Interviewer: The target is a bacterial IS3/IS911 family transposase.

Target sequence: MTSIRKKYPPSFKAKVALEAIREEKTSAELASQYQVHPSQIRKWKSMALNGMIKLFADNGQKRHKEKDLFIEELYKEIGQLKVELDWLKKKSGLIS

Starting binder sequence: SEDEAEDAAAGPGPAGQVRRDQRNARKVEKKRRQIHRLQRISDALIAAARKSKDGEAARQIAMLQMYRGMLDSNDRQATSQIRQLQEELAAAQ

Predicted starting complex, target first:
Amino acid sequence: MTSIRKKYPPSFKAKVALEAIREEKTSAELASQYQVHPSQIRKWKSMALNGMIKLFADNGQKRHKEKDLFIEELYKEIGQLKVELDWLKKKSGLIS
Amino acid sequence: SEDEAEDAAAGPGPAGQVRRDQRNARKVEKKRRQIHRLQRISDALIAAARKSKDGEAARQIAMLQMYRGMLDSNDRQATSQIRQLQEELAAAQ
Repeated sequence: MTSIRKKYPPSFKAKVALEAIREEKTSAELASQYQVHPSQIRKWKSMALNGMIKLFADNGQKRHKEKDLFIEELYKEIGQLKVELDWLKKKSGLIS
Repeated sequence: SEDEAEDAAAGPGPAGQVRRDQRNARKVEKKRRQIHRLQRISDALIAAARKSKDGEAARQIAMLQMYRGMLDSNDRQATSQIRQLQEELAAAQ
């Protein structure tokens, strides 16, 4: 049981977990950036993936808002990804 | 930014452009791998949402399917960029 660690705000956990799910940085790199143990980051990633699956299978009416907010976050992240691809294309001198 | 400093460190001229192209190709490949992972996650979320009897499940599935389509578009763009960079690098070598 690893309950002796620092408490982290839920929004911080979610942010780091989403970055870990994207795999742009390794758990070790994220650990260095956020000063959180790599095993904790891997745990948050796993919990977030399993939690997302359970959330979307849930029949609860209260969960509509949570599902919508998560979808909104996915769209925000893909917008950022598109911007990054466009920028890499431009600085590489590539044409459609 | 760190990216701009790395571009400058690659230097001027044809040799510098090769180094920049190689680094950019690696960055695009990393983005493509991220896209593929997100595609798998979105597929899992759609499958999960289809099990729900939530009255909003159909709308949420449609939004996740649209999201998946945007990932597919980004995947095609990343694949095209990698191909073009590889062709330029082959021509320079």

Designer: The structures are modeled, so every effect on binding is a prediction rather than a measurement.

Interviewer: The first trial is Glu88Asp, in the binder's third helix. What happens?

Designer: Predicted binding is about the same, so the parent sequence stays. Glutamate only grazes target Ser92 and Leu94, and the shorter aspartate still brushes Leu94, so there seems little to lose.

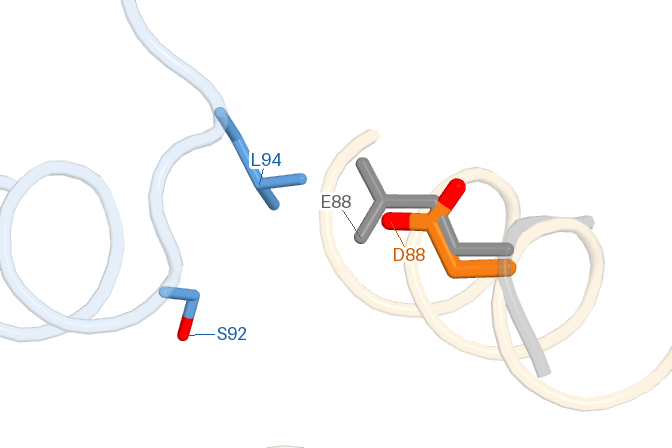
Glu88Asp beside target Ser92 and Leu94, with the old side chain gray, the new one orange and target residues blue. Dashes in these pictures mark polar contacts in a single prediction; some don't hold up in repeat predictions, and the text doesn't count them.

Interviewer: What about Asp7Gln, in the first helix?

Designer: It is predicted to bind much as before, and is not kept. Binder positions 7 and 3 both lose salt bridges to target Lys91, but that lysine also no longer sits near the binder's positive Arg23 and Lys27. Lost attraction and relieved repulsion may cancel.

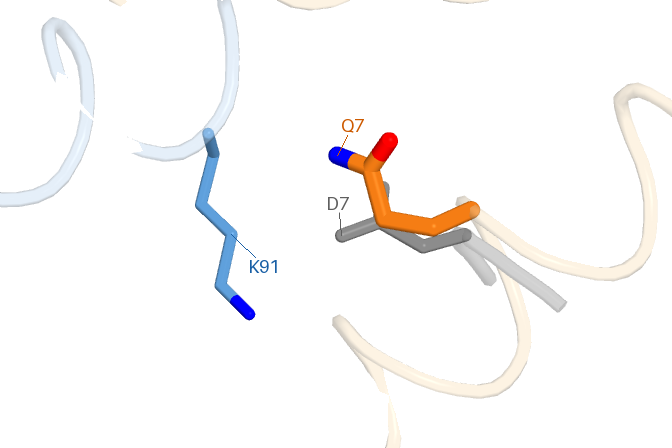
Asp7Gln with target Lys91.

Interviewer: And Gln34Tyr, in the second helix?

Designer: This variant is predicted to bind far more weakly, so glutamine stays. Gln34 hydrogen-bonds to target Glu24, whereas the tyrosine variant has no reliable placement on the target. The ring may be too bulky here.

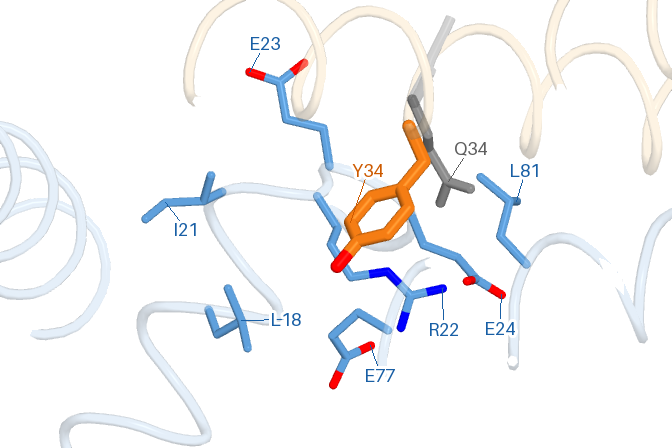
Gln34Tyr laid onto the parent's pose, near target Arg22, Glu23 and Glu24.

Interviewer: How does Gln81Ile fare in the third helix?

Designer: Predicted binding hardly changes, and the parent sequence stands. Isoleucine gives up a hydrogen bond to the backbone of target Leu85 but still rests against Lys89 and Leu94, suggesting that the bond is dispensable.

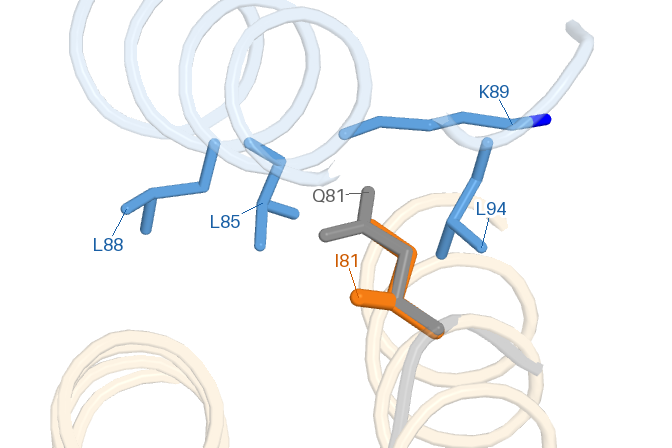
Gln81Ile among target Leu85, Leu88, Lys89 and Leu94.

Interviewer: What does Lys31Ile do in the second helix?

Designer: The binder is predicted to bind much more weakly, so lysine remains. Lys31 forms salt bridges with target Glu24 and Glu84 and lies against Leu85. Isoleucine yields no trustworthy complex, plausibly because a short, uncharged side chain cannot pair with those acids.

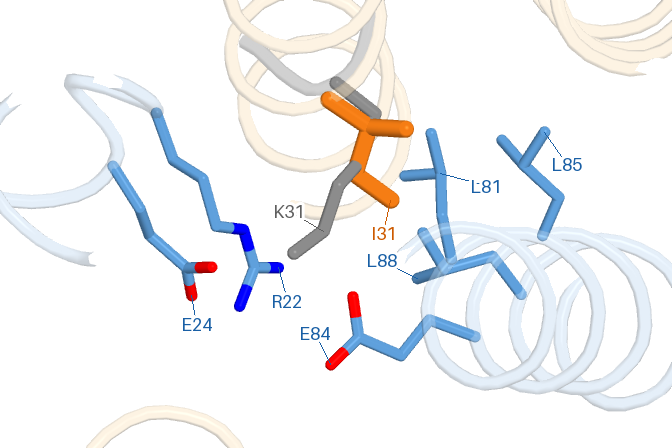
Lys31Ile laid onto the parent's pose, near target Glu24, Glu84 and Leu85.

Interviewer: And Met63Lys, in the third helix?

Designer: The prediction is essentially level, and methionine stays. Lysine preserves the packing on target Ile71 and adds a salt bridge to target Asp68, but binder Gln60 loses its hydrogen bond to that aspartate. One polar contact may simply replace another.

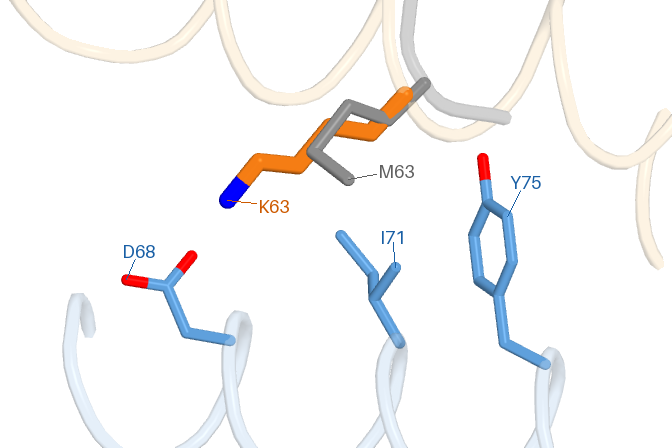
Met63Lys with target Asp68, Ile71 and Tyr75.

Interviewer: What happens a turn away, with Gln60Met?

Designer: It is predicted to bind far more weakly and is dropped. Gln60 lies against target Lys67 and Ile71 while hydrogen-bonding to Asp68, and the methionine variant cannot be placed with confidence. A polar side chain may suit these charged neighbors, though the hydrogen bond alone is an uncertain explanation, since Met63Lys also loses it.

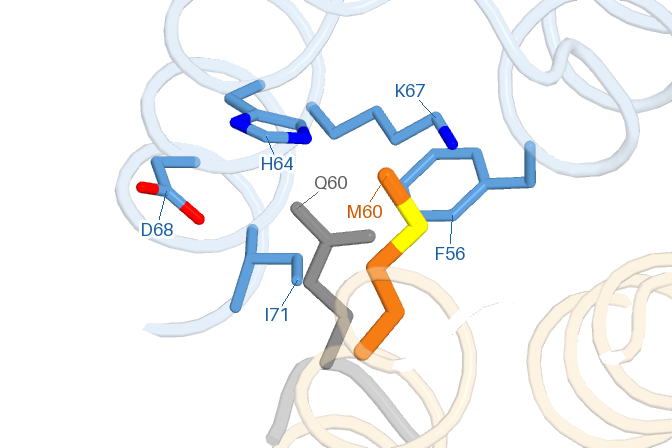
Gln60Met laid onto the parent's pose, near target Lys67, Asp68 and Ile71.

Interviewer: How about Asp54Ser, in the loop between the second and third helices?

Designer: Binding is predicted to be similar, so the parent sequence is unchanged. Aspartate hydrogen-bonds to target His64 and forms a salt bridge with Lys67, while serine only skims target Asp58, Asn59 and Lys67. The contacts do not explain why the loss costs so little.

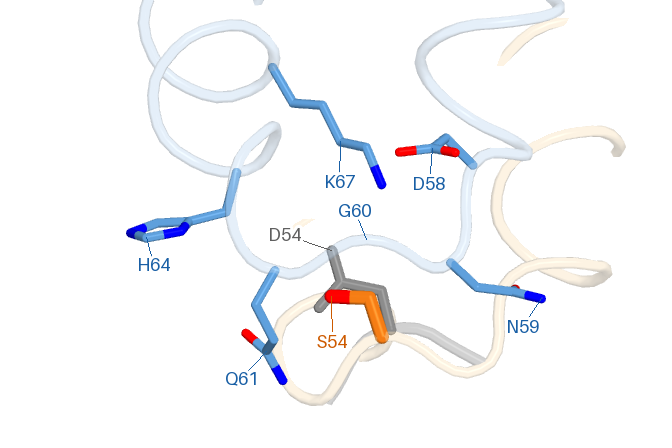
Asp54Ser near target Asp58, Asn59, His64 and Lys67.

Interviewer: What does Gln34Ser do?

Designer: This variant is predicted to bind more tightly and becomes the parent sequence. Where glutamine bonds to target Glu24, serine nestles against target Arg22 and hydrogen-bonds to its backbone. A small polar side chain seems to fit closely against the end of that target helix.

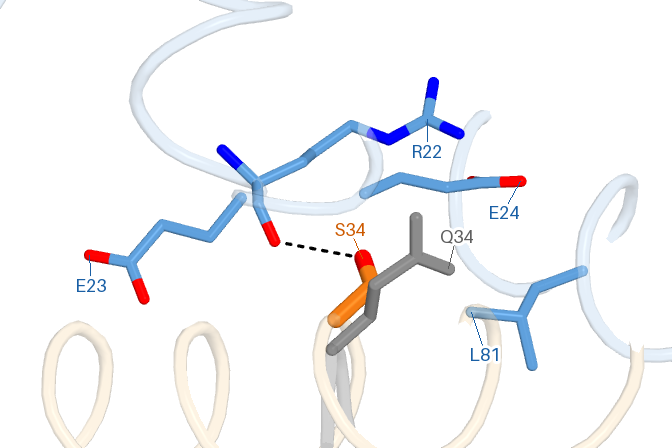
Gln34Ser with target Arg22, Glu23, Glu24 and Leu81.

Interviewer: With Ser34 in place, what about Ala49Tyr, late in the second helix?

Designer: The design is predicted to bind far more weakly, so alanine stays. Ala49 just reaches target Phe56, and tyrosine leaves no dependable bound arrangement. A light contact need not mean there is room for a ring.

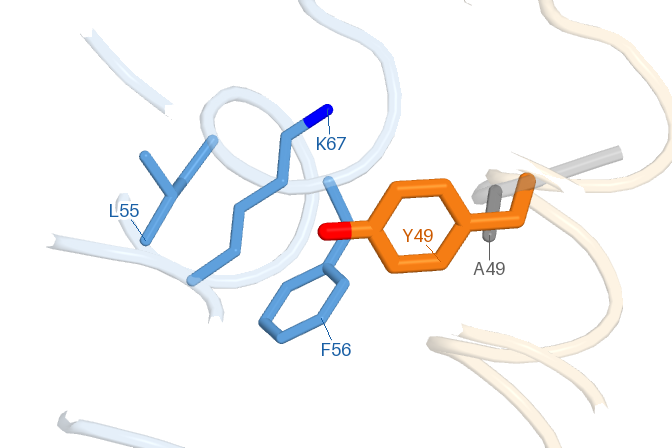
Ala49Tyr laid onto the parent's pose, near target Leu55, Phe56 and Lys67.

Interviewer: And next door, Ala48Trp?

Designer: It too is predicted to bind much more weakly and is set aside. Alanine's methyl group tucks against target Ile53, Phe56 and Ala57. With tryptophan the complex is uncertain, probably because its bulk keeps the helices apart.

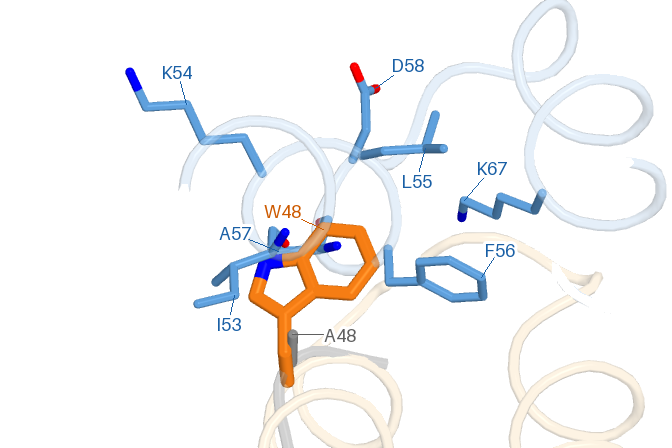
Ala48Trp laid onto the parent's pose, near target Ile53, Phe56 and Ala57.

Interviewer: What comes of Ser42Val, in the same helix?

Designer: With valine, the binder is predicted to bind far more tightly, and the substitution joins Ser34 in the parent sequence. Ser42 has no consistent target contact, whereas valine packs against target Leu74, likely burying nonpolar surface that serine covers poorly.

Other contacts shift too. Binder Arg37 gains a hydrogen bond to the backbone of target Arg22, and binder Leu38 packs against that arginine. Binder Gln60 trades target Lys67 for Phe56, which binder Leu64 releases, and binder Met63 loses a backbone hydrogen bond to target Tyr75. Some of the benefit may come from this resettling.

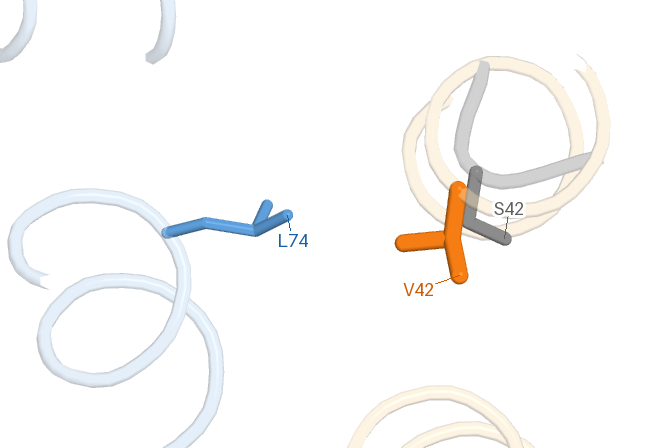
Ser42Val with target Leu74.

Interviewer: How does Glu88Arg compare with that parent sequence?

Designer: It is predicted to bind about equally and is not carried forward. Glutamate grazes target Leu94, while arginine reaches the backbone of target Ser92. Binder Gln81 and Gln84 also gain hydrogen bonds to the target backbone. Such bonds near the interface's edge may gain little over bonds to water.

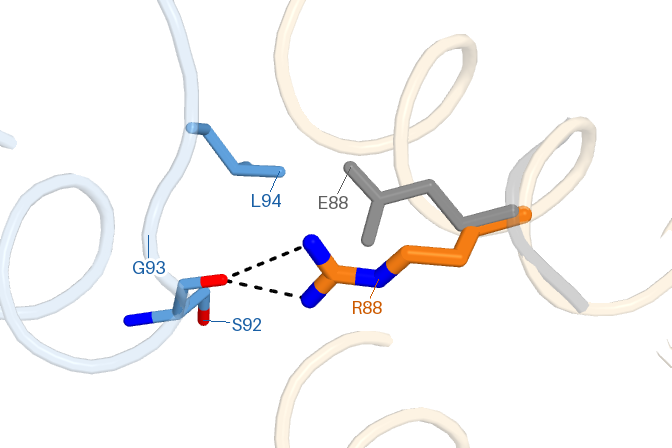
Glu88Arg beside target Ser92, Gly93 and Leu94.

Interviewer: And Arg37Leu, in the second helix?

Designer: That variant is predicted to bind far more weakly, so arginine remains. Leucine still touches target Arg22 and Glu23, but loses the Glu23 salt bridge, the hydrogen bond to Arg22's backbone and the packing on Ile21. Binder Ile35 and Leu38 lose contacts too. This site appears to need arginine's reach and polar tip.

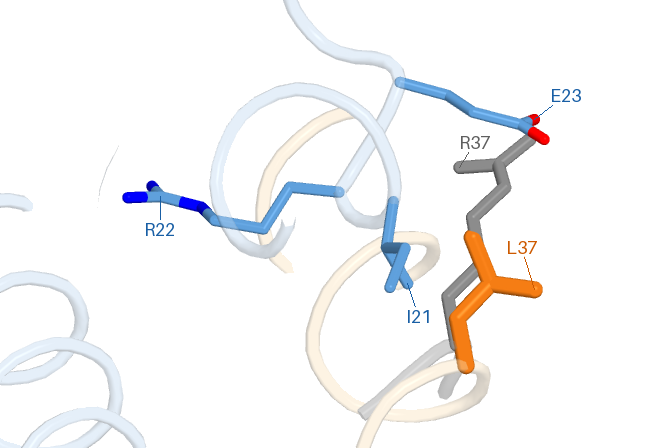
Arg37Leu with target Ile21, Arg22 and Glu23.

Interviewer: What about Gln81Met?

Designer: No clear change in binding is predicted, and glutamine stays. Methionine keeps the packing on target Lys89 and Leu94 and adds Leu88. As with isoleucine, a greasier side chain seems to offer no advantage here.

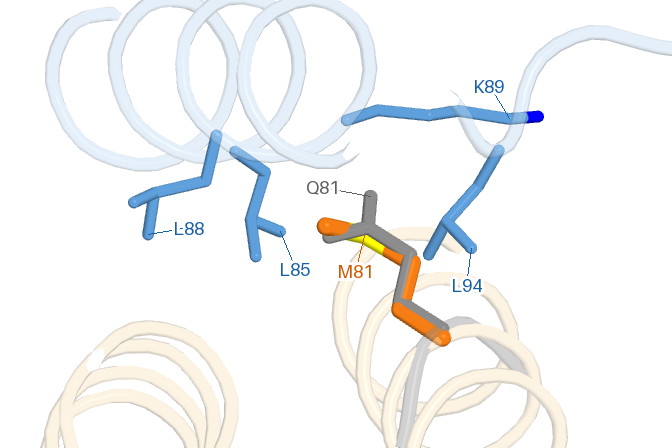
Gln81Met among target Leu85, Leu88, Lys89 and Leu94.

Interviewer: What does Ser34Trp do?

Designer: It is predicted to bind far more weakly, so serine is retained. In this parent sequence, Ser34 hydrogen-bonds to both target Glu24 and the backbone of Arg22. Tryptophan, like tyrosine, gives no convincing complex, consistent with a site too cramped for rings.

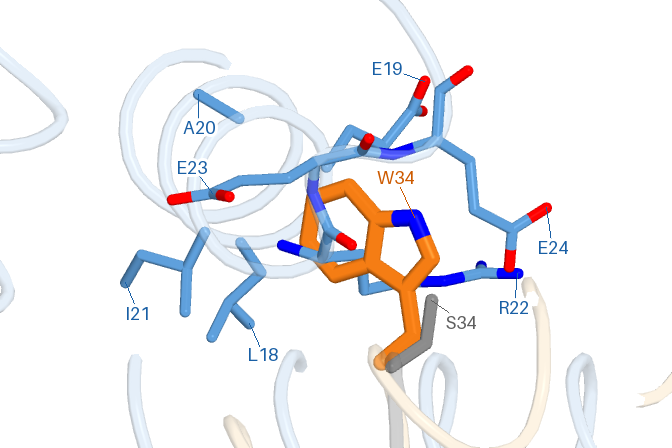
Ser34Trp laid onto the parent's pose, near target Ile21, Arg22, Glu23 and Glu24.

Interviewer: Which design is best overall?

Designer: The one carrying Gln34Ser and Ser42Val, which is predicted to bind far more tightly than the start and has a confidently modeled interface.

Its sequence: SEDEAEDAAAGPGPAGQVRRDQRNARKVEKKRRSIHRLQRIVDALIAAARKSKDGEAARQIAMLQMYRGMLDSNDRQATSQIRQLQEELAAAQ

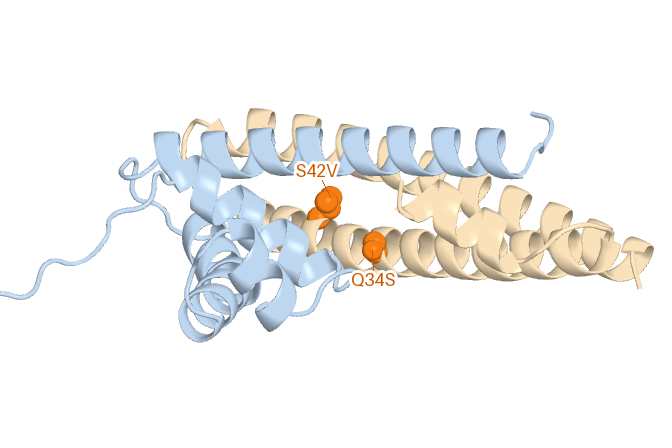
The whole final complex, with the target pale blue, the binder pale orange, and binder Ser34 and Val42 as orange spheres.

Interviewer: So what does this target want from a binder?

Designer: Around target Arg22 to Glu24, the predictions favor a small hydrogen-bonding residue at binder position 34, flanked by the long, positive Lys31 and Arg37. Against target Leu74, they favor nonpolar valine at 42. Binder Leu45, Tyr67, Met70 and Leu71 also cover the target's nonpolar surface, though no trial tests them.

They also favor keeping alanine at 48 and 49 and glutamine at 60, while positions 7, 54, 63, 81 and 88 tolerate the substitutions tried. They argue against large rings at 34, 48 or 49, and against nonpolar replacements at 31, 37 or 60.